The target is a winged helix-turn-helix domain-containing protein from Clostridium.

Target sequence: MTEYTTEQLQNIAKNLALVNSRAASILTVLEENKGIKHGQIFTEANLSKFVTDKIITAFLVCGFIEKDIDGQNLSYVLTQNGRNFLKLEIERGNR

Starting minibinder sequence: SNERIRARIDGMIIEIDLDKGTVRVFNENGEEIKDEELLADVRAIAPGIILAFPEDKSEQTFDMIFKGKTKKATVEFVDDDDDQ

Folding the sequences together gives this model.
């Protein structure tokens, strides 16, 4: 998947903020808890399982995360696009 | 089944395949658009479409930011009965 431009990442952030301002926290959970199992993500994120699963699906579709399957264990890893987006979200919170 | 979200926005039809995690774009004449720059812009709005879609799967109309401009999107759930 081609890397998003900064403008594209900013547009994604604006659209996510319109519907769920906490979506970026899922990326933080995945980065801070490497290997966390899919079924445990909502607990760490302090979000409902329904909302968490939708955010995961959204991030798979736009290419911010990829599945990491090890036997019966499903976890997720950030892509470069996901890391770039998370970096911008952190900087936005400081500006 | 093949669960999809279909959105109409800015003269395009956008189909998001929830099972495959893919996005396809069609013009008003039903012709598929394969322009990678456009597809990247569409993938950028797909998360908002997915997150805004309600649990009851009812058709929704809401505003989105596409290429820096506010556009109205009409979104519906599609579930083709293609078993196997």
């Amino acid at each position: 998947m081609t890397e998003y431009t900064t403008e594209q990442l900013q547009n994604i952030a604006k659209n996510l903020a319109l519907v769920n301002s906490r979506a970026a926290s899922i990326l933080t959970v995945l980065e801070e808890n490497k290997g966390i199992k899919h079924g445990q993500i909502f607990t760490e994120a302090n979000l409902s399982k329904f909302v968490t699963d939708k955010i995961i699906t959204a991030f798979l579709v736009c290419g911010f995360i990829e599945k990491d399957i090890d036997g019966q264990n499903l976890s997720y890893v950030l892509t470069q696009n996901g890391r770039n987006f998370l970096k911008l979200e952190i900087e936005r919170g400081n500006r | 089944s093949n669960e999809r979200i279909r959105a109409r926005i800015d003269g395009m039809i956008i189909e998001i395949d929830l099972d495959k995690g893919t996005v396809r774009v069609f013009n008003e004449n039903g012709e598929e658009i394969k322009d990678e720059e456009l597809l990247a812009d569409v993938r950028a709005i797909a998360p908002g479409i997915i997150l805004a879609f309600p649990e009851d799967k009812s058709e929704q109309t809401f505003d989105m930011i596409f290429k820096g401009k506010t556009k109205k999107a009409t979104v519906e759930f599609v579930d083709d009965d293609d078993d196997q």

All structures and binding outcomes here are computational predictions, and none has been measured.

The starting design is our first template, the best design so far, on which each mutant is built. Its Ile16, in the second strand, rests against the target's Val61. What does Ile16Arg do?

Result: The mutant is predicted to bind far more weakly, and no reliable complex emerges. A long, charged side chain probably fits poorly beside nonpolar valine.

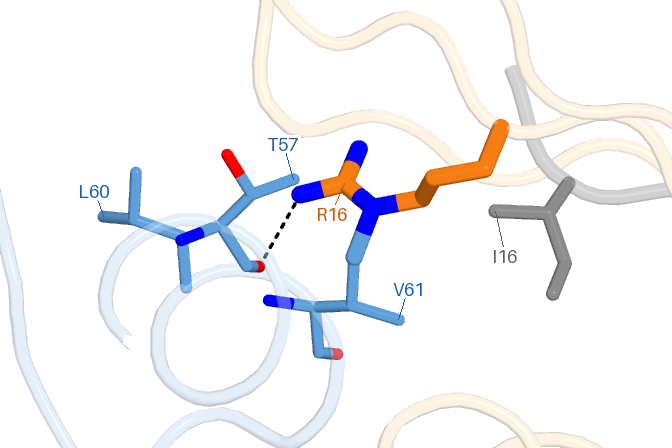
Ile16Arg near the target's Thr57, Leu60 and Val61, with the old side chain gray, the new one orange and target residues blue. Throughout, dashed lines are the polar contacts of just the one model drawn; the text counts only contacts that most of the models share.

Glu37, in the binder's helix, has no stable contact with the target. Does removing its charge with Glu37Asn matter?

Result: Predicted binding is essentially unchanged. Asparagine makes no lasting contact either, so the position seems to lie outside the interface.

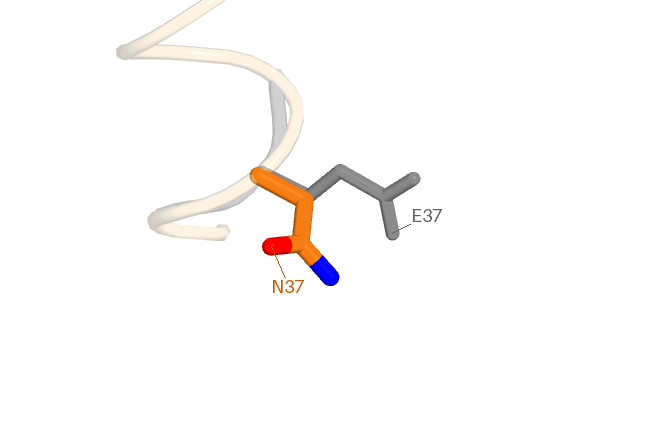
Glu37Asn, with no target residue near enough to draw.

Asp63, in the binder's fourth strand, only grazes the target's Leu18. What happens when Asp63Glu lengthens it by one carbon?

Result: The prediction is about even. Glutamate keeps the charge and the marginal contact. Elsewhere, binder Ile50 gains a backbone hydrogen bond to target Lys54, while binder Leu51 and Met64 lose contact with target Ala58 and Asn15, respectively.

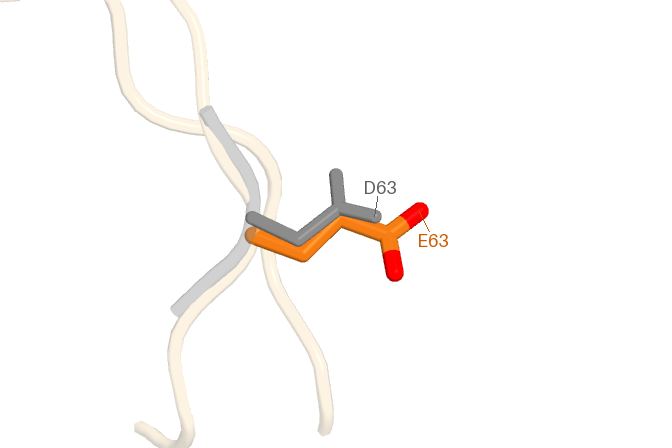
Asp63Glu, with no target residue within drawing range.

The binder's loop residue Lys67 brushes the target's Asn11. How does Lys67Arg, another positive side chain, compare?

Result: It is predicted to bind about as well as the template. Arginine finds no steady partner, and binder Leu51 slips off target Ala58. The faint touch on Asn11 apparently contributes little.

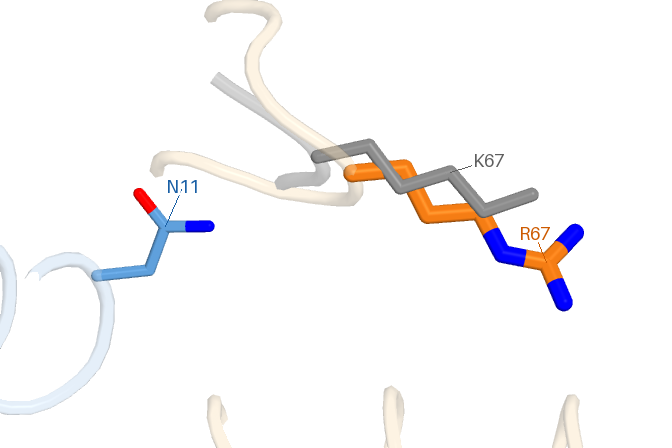
Lys67Arg beside the target's Asn11.

Glu55, also in a binder loop, lies against the target's Phe50. What follows from Glu55Pro?

Result: The mutant comes out level in the prediction. Proline still meets Phe50, and binder Arg43 picks up target Met1. The aromatic ring seems to need only some hydrocarbon to lean on, which either residue supplies.

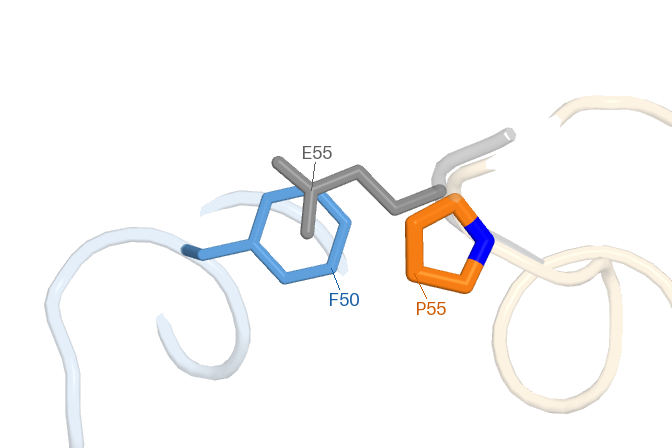
Glu55Pro beside the target's Phe50.

Leu51, in the binder's helix, touches the target's Val19, Lys54, Ile55 and Ala58, and its backbone hydrogen-bonds to Lys54. What do you expect of Leu51Arg?

Result: Predicted binding hardly moves. Arginine lies against target Leu18 and Val19, presumably using its hydrocarbon stem, and the backbone bond survives. Binder Pro47, Glu55 and Met64 lose contacts, while Arg43, Ala44 and Ala46 gain them, so the rearranged interface may balance out.

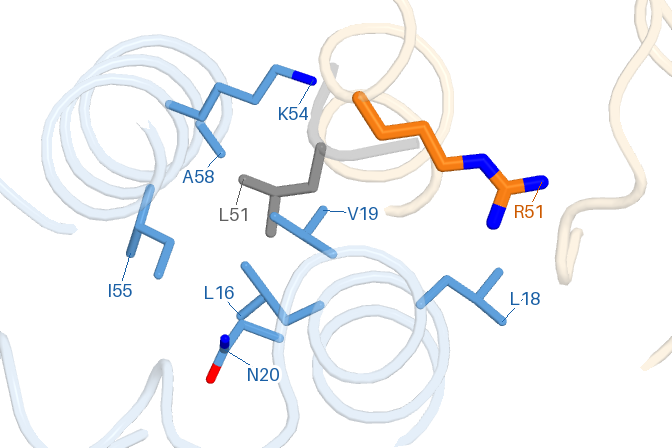
Leu51Arg among the target's Leu18, Val19, Lys54, Ile55 and Ala58.

Gly68 sits in a binder loop, just within reach of the target's Asn11. What does adding a side chain with Gly68Asp do?

Result: There is no real change in predicted binding. Aspartate lands near the target's Glu7, a like charge, and binder Arg43 gains target Met1. Water may screen the repulsion at this edge of the site.

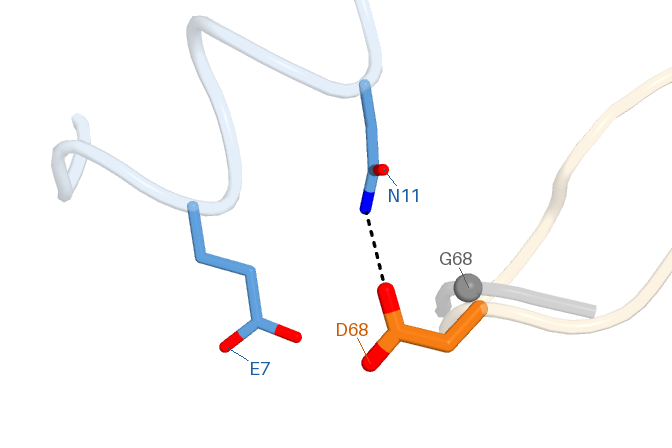
Gly68Asp near the target's Glu7 and Asn11.

Return to the binder's Glu55 and its contact with the target's Phe50. How does Glu55Thr fare?

Result: It ties with the template in the prediction. Threonine also rests on Phe50. Three quite different residues now serve equally, suggesting a permissive position.

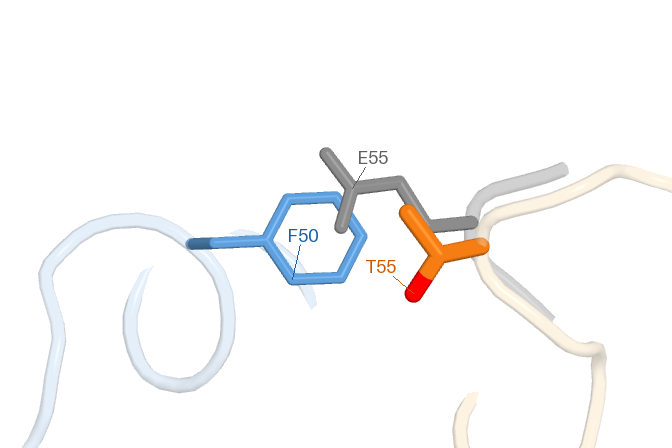
Glu55Thr beside the target's Phe50.

Pro47, in the binder's helix, sits against the target's Cys62. What is the effect of Pro47Lys?

Result: This mutant falls far behind in the prediction, with no dependable binding arrangement. The nearby target surface, including Ile12, Leu16 and Ala58, is nonpolar, and probably has neither room for lysine nor a partner for its charge.

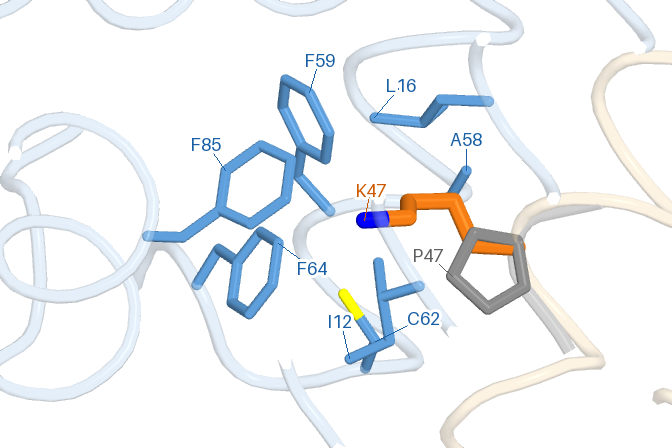
Pro47Lys with the target's Ile12, Leu16, Ala58, Phe59 and Cys62.

One helical turn along, the binder's Ile50 covers the target's Ala58 and Val61. Where does Ile50Ser leave us?

Result: It is predicted to bind more weakly. Serine keeps Ala58 but loses Val61. A small polar side chain likely cannot match the fit of isoleucine on this hydrophobic patch.

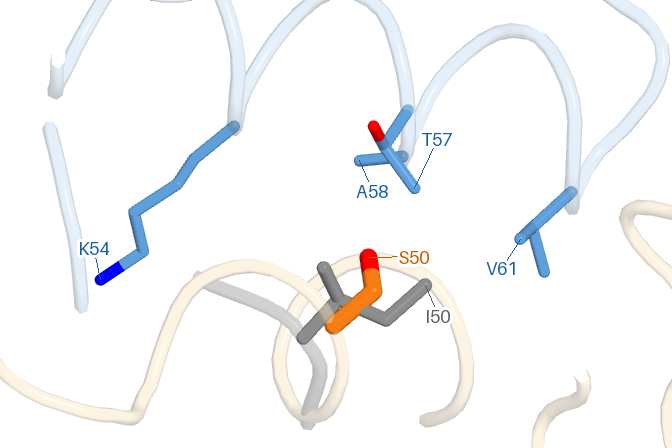
Ile50Ser facing the target's Lys54, Thr57, Ala58 and Val61.

And Ile50Leu, which puts an isomer of the binder's isoleucine at that same contact with target Ala58 and Val61?

Result: Leucine also comes out behind in the prediction. It touches both residues and adds target Thr57, while target Ala58 trades binder Leu51 for Pro47. The contacts alone do not explain the drop, though isoleucine's branching may simply fit better.

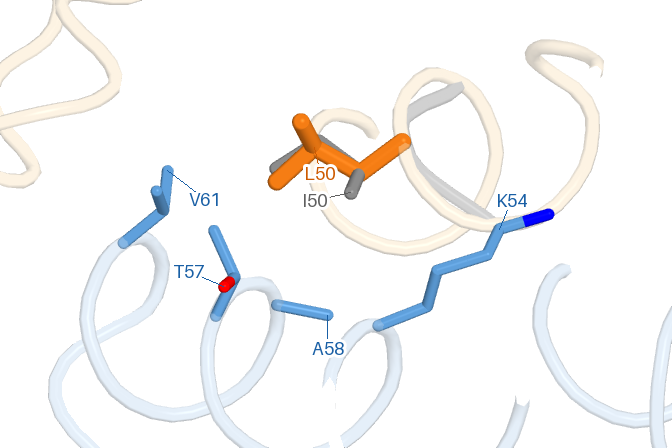
Ile50Leu facing the target's Lys54, Thr57, Ala58 and Val61.

Ile45, in the binder's helix, makes only glancing contact with the target's Asn15. What comes of Ile45Arg?

Result: Predicted binding is weaker. Arginine grazes Asn15 just as lightly, and binder Ala44 gains target Tyr4, so no lost contact accounts for it. Perhaps a nonpolar residue here helps hold the binder's own fold together.

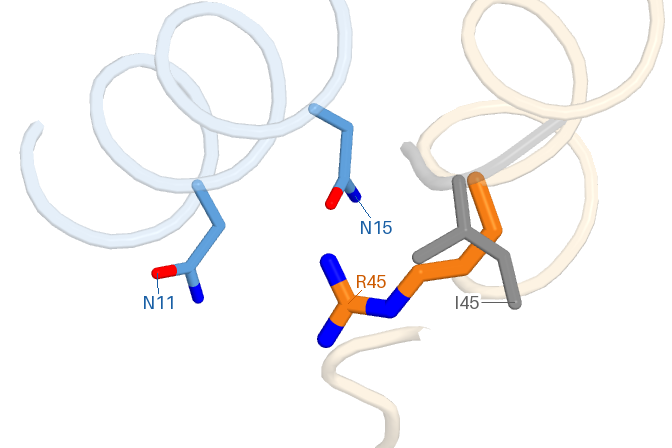
Ile45Arg near the target's Asn11 and Asn15.

Back to the binder's Pro47, against the target's Cys62. What about Pro47Ala?

Result: The mutant is predicted to bind more tightly and becomes the template. Alanine touches target Ala58 as well as Cys62. Binder Ala40 now reaches target Tyr4, and binder Arg43 meets target Met1 and Cys62. Alanine stays small and nonpolar while restoring the backbone NH that proline lacks, which may let the helix settle more snugly.

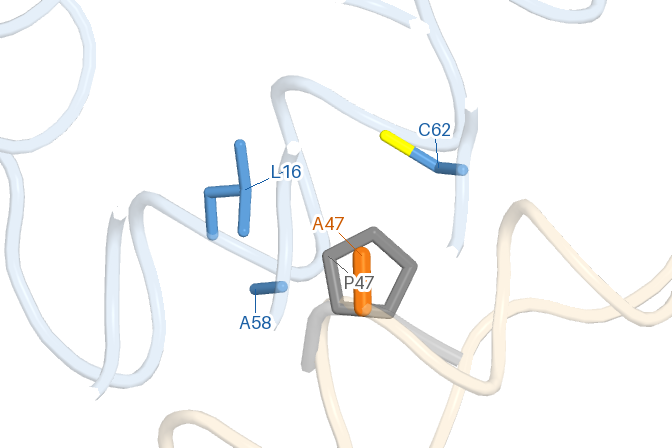
Pro47Ala with the target's Leu16, Ala58 and Cys62.

In this template, Ile65 of the binder's fourth strand lies on the target's Asn11 and Asn15, with a backbone hydrogen bond to Asn15. How does Ile65Ala perform?

Result: It comes out behind in the prediction. Alanine keeps the hydrogen bond and touches target Lys14, but no longer covers either asparagine. Side-chain bulk therefore seems to matter, even against polar neighbors.

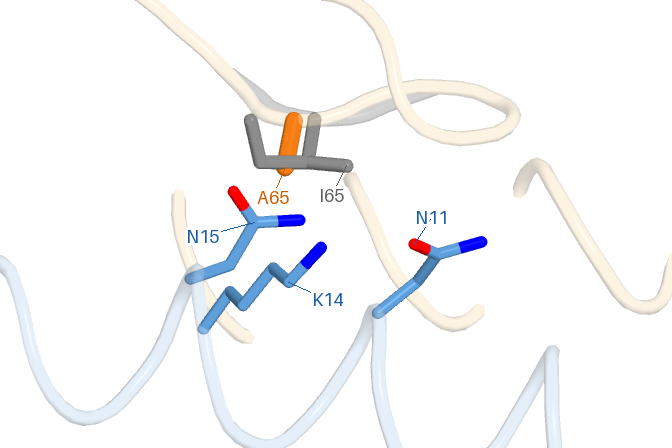
Ile65Ala near the target's Asn11, Lys14 and Asn15.

The binder's Ala47 contacts the target's Ala58 and Cys62. What happens when Ala47Val adds two methyl groups?

Result: The mutant is predicted to bind far more tightly, and it takes over as the template. Valine keeps both contacts and reaches target Leu16. Binder Ala44 gains target Asn11 and a backbone hydrogen bond to Asn15, and binder Ile65 adds target Lys14. Valine probably fills a hydrophobic pocket that alanine leaves partly empty, without proline's backbone constraint or lysine's length and charge.

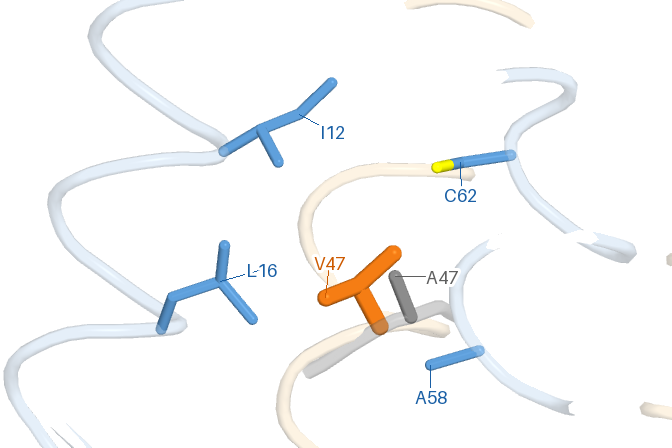
Ala47Val with the target's Ile12, Leu16, Ala58 and Cys62.

Next door in the binder's helix, Ala46 scarcely touches the target's Val61. What does adding a hydroxyl with Ala46Ser do?

Result: Predicted binding is much weaker. Serine still skims Val61, but binder Ala44 loses target Asn11, and binder Ile50 loses target Thr57. Serine is more polar and less suited to helices, so it may disturb how the helix sits, although these modest contact changes do not fully explain so large a fall.

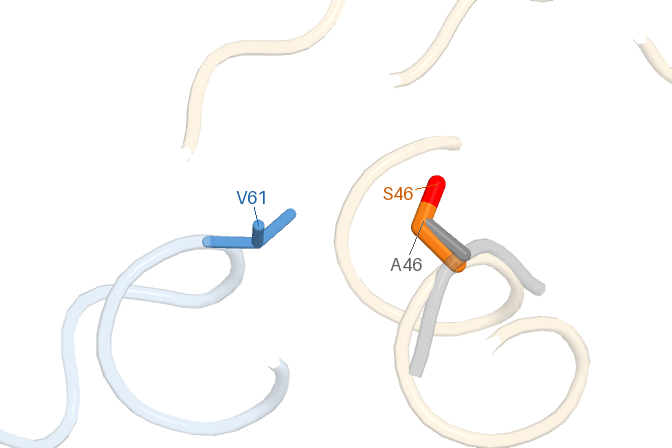
Ala46Ser near the target's Val61.

Consider the binder's Ile45 again, still lightly touching the target's Asn15. How does Ile45Val compare?

Result: The two are about equal in the prediction, so the template stays. Valine makes the same slight contact. Set beside the arginine mutant, this suggests that a branched, nonpolar side chain suits the position, with some freedom in size.

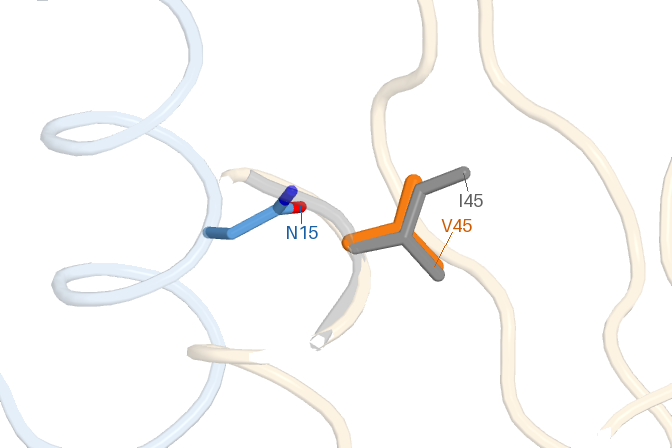
Ile45Val near the target's Asn15.

The best design overall is the Ala47Val mutant, which differs from the start only by Pro47Val. It comes out far ahead of the start in the prediction, with a confidently modelled interface.

Final sequence: SNERIRARIDGMIIEIDLDKGTVRVFNENGEEIKDEELLADVRAIAVGIILAFPEDKSEQTFDMIFKGKTKKATVEFVDDDDDQ

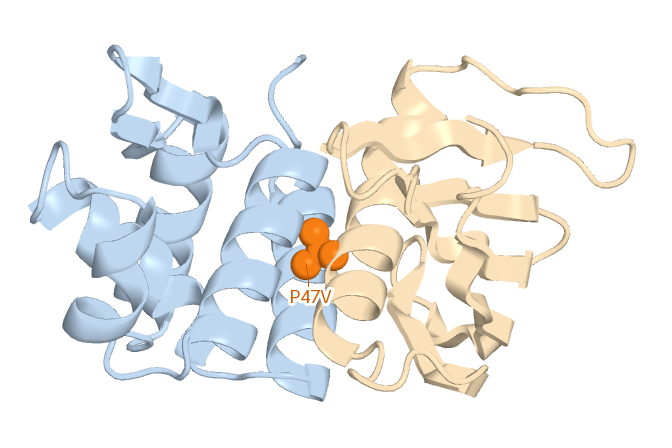
The final complex, with the target pale blue, the binder pale orange and the changed side chain, Val47, as orange spheres.

What, then, does this target want? The predictions favor a binder helix that lays well-fitted nonpolar side chains across the target's Leu16, Val19, Ala58, Val61 and Cys62. Binder position 47 does best with compact, branched valine, and position 50 prefers isoleucine to serine or leucine. Leu51 spans much of this surface, although arginine is tolerated there. On the binder's strand, position 65 favors isoleucine's bulk over alanine against the target's Asn11 and Asn15.

Around this core, the model places hydrogen bonds from the binder backbone: Ala44 and Ile65 to target Asn15, Leu51 and Phe53 to target Lys54, and Gly68 to target Asn11. Binder Asp41 adds a hydrogen bond to target Gln8. Binder positions 37, 55, 63, 67 and 68 accept the substitutions tried with little predicted effect.

The predictions argue against long, positively charged side chains at binder positions 16, 45 and 47, and against serine at 46. They favor keeping Ala46 and either isoleucine or valine at 45, even though these residues hardly touch the target.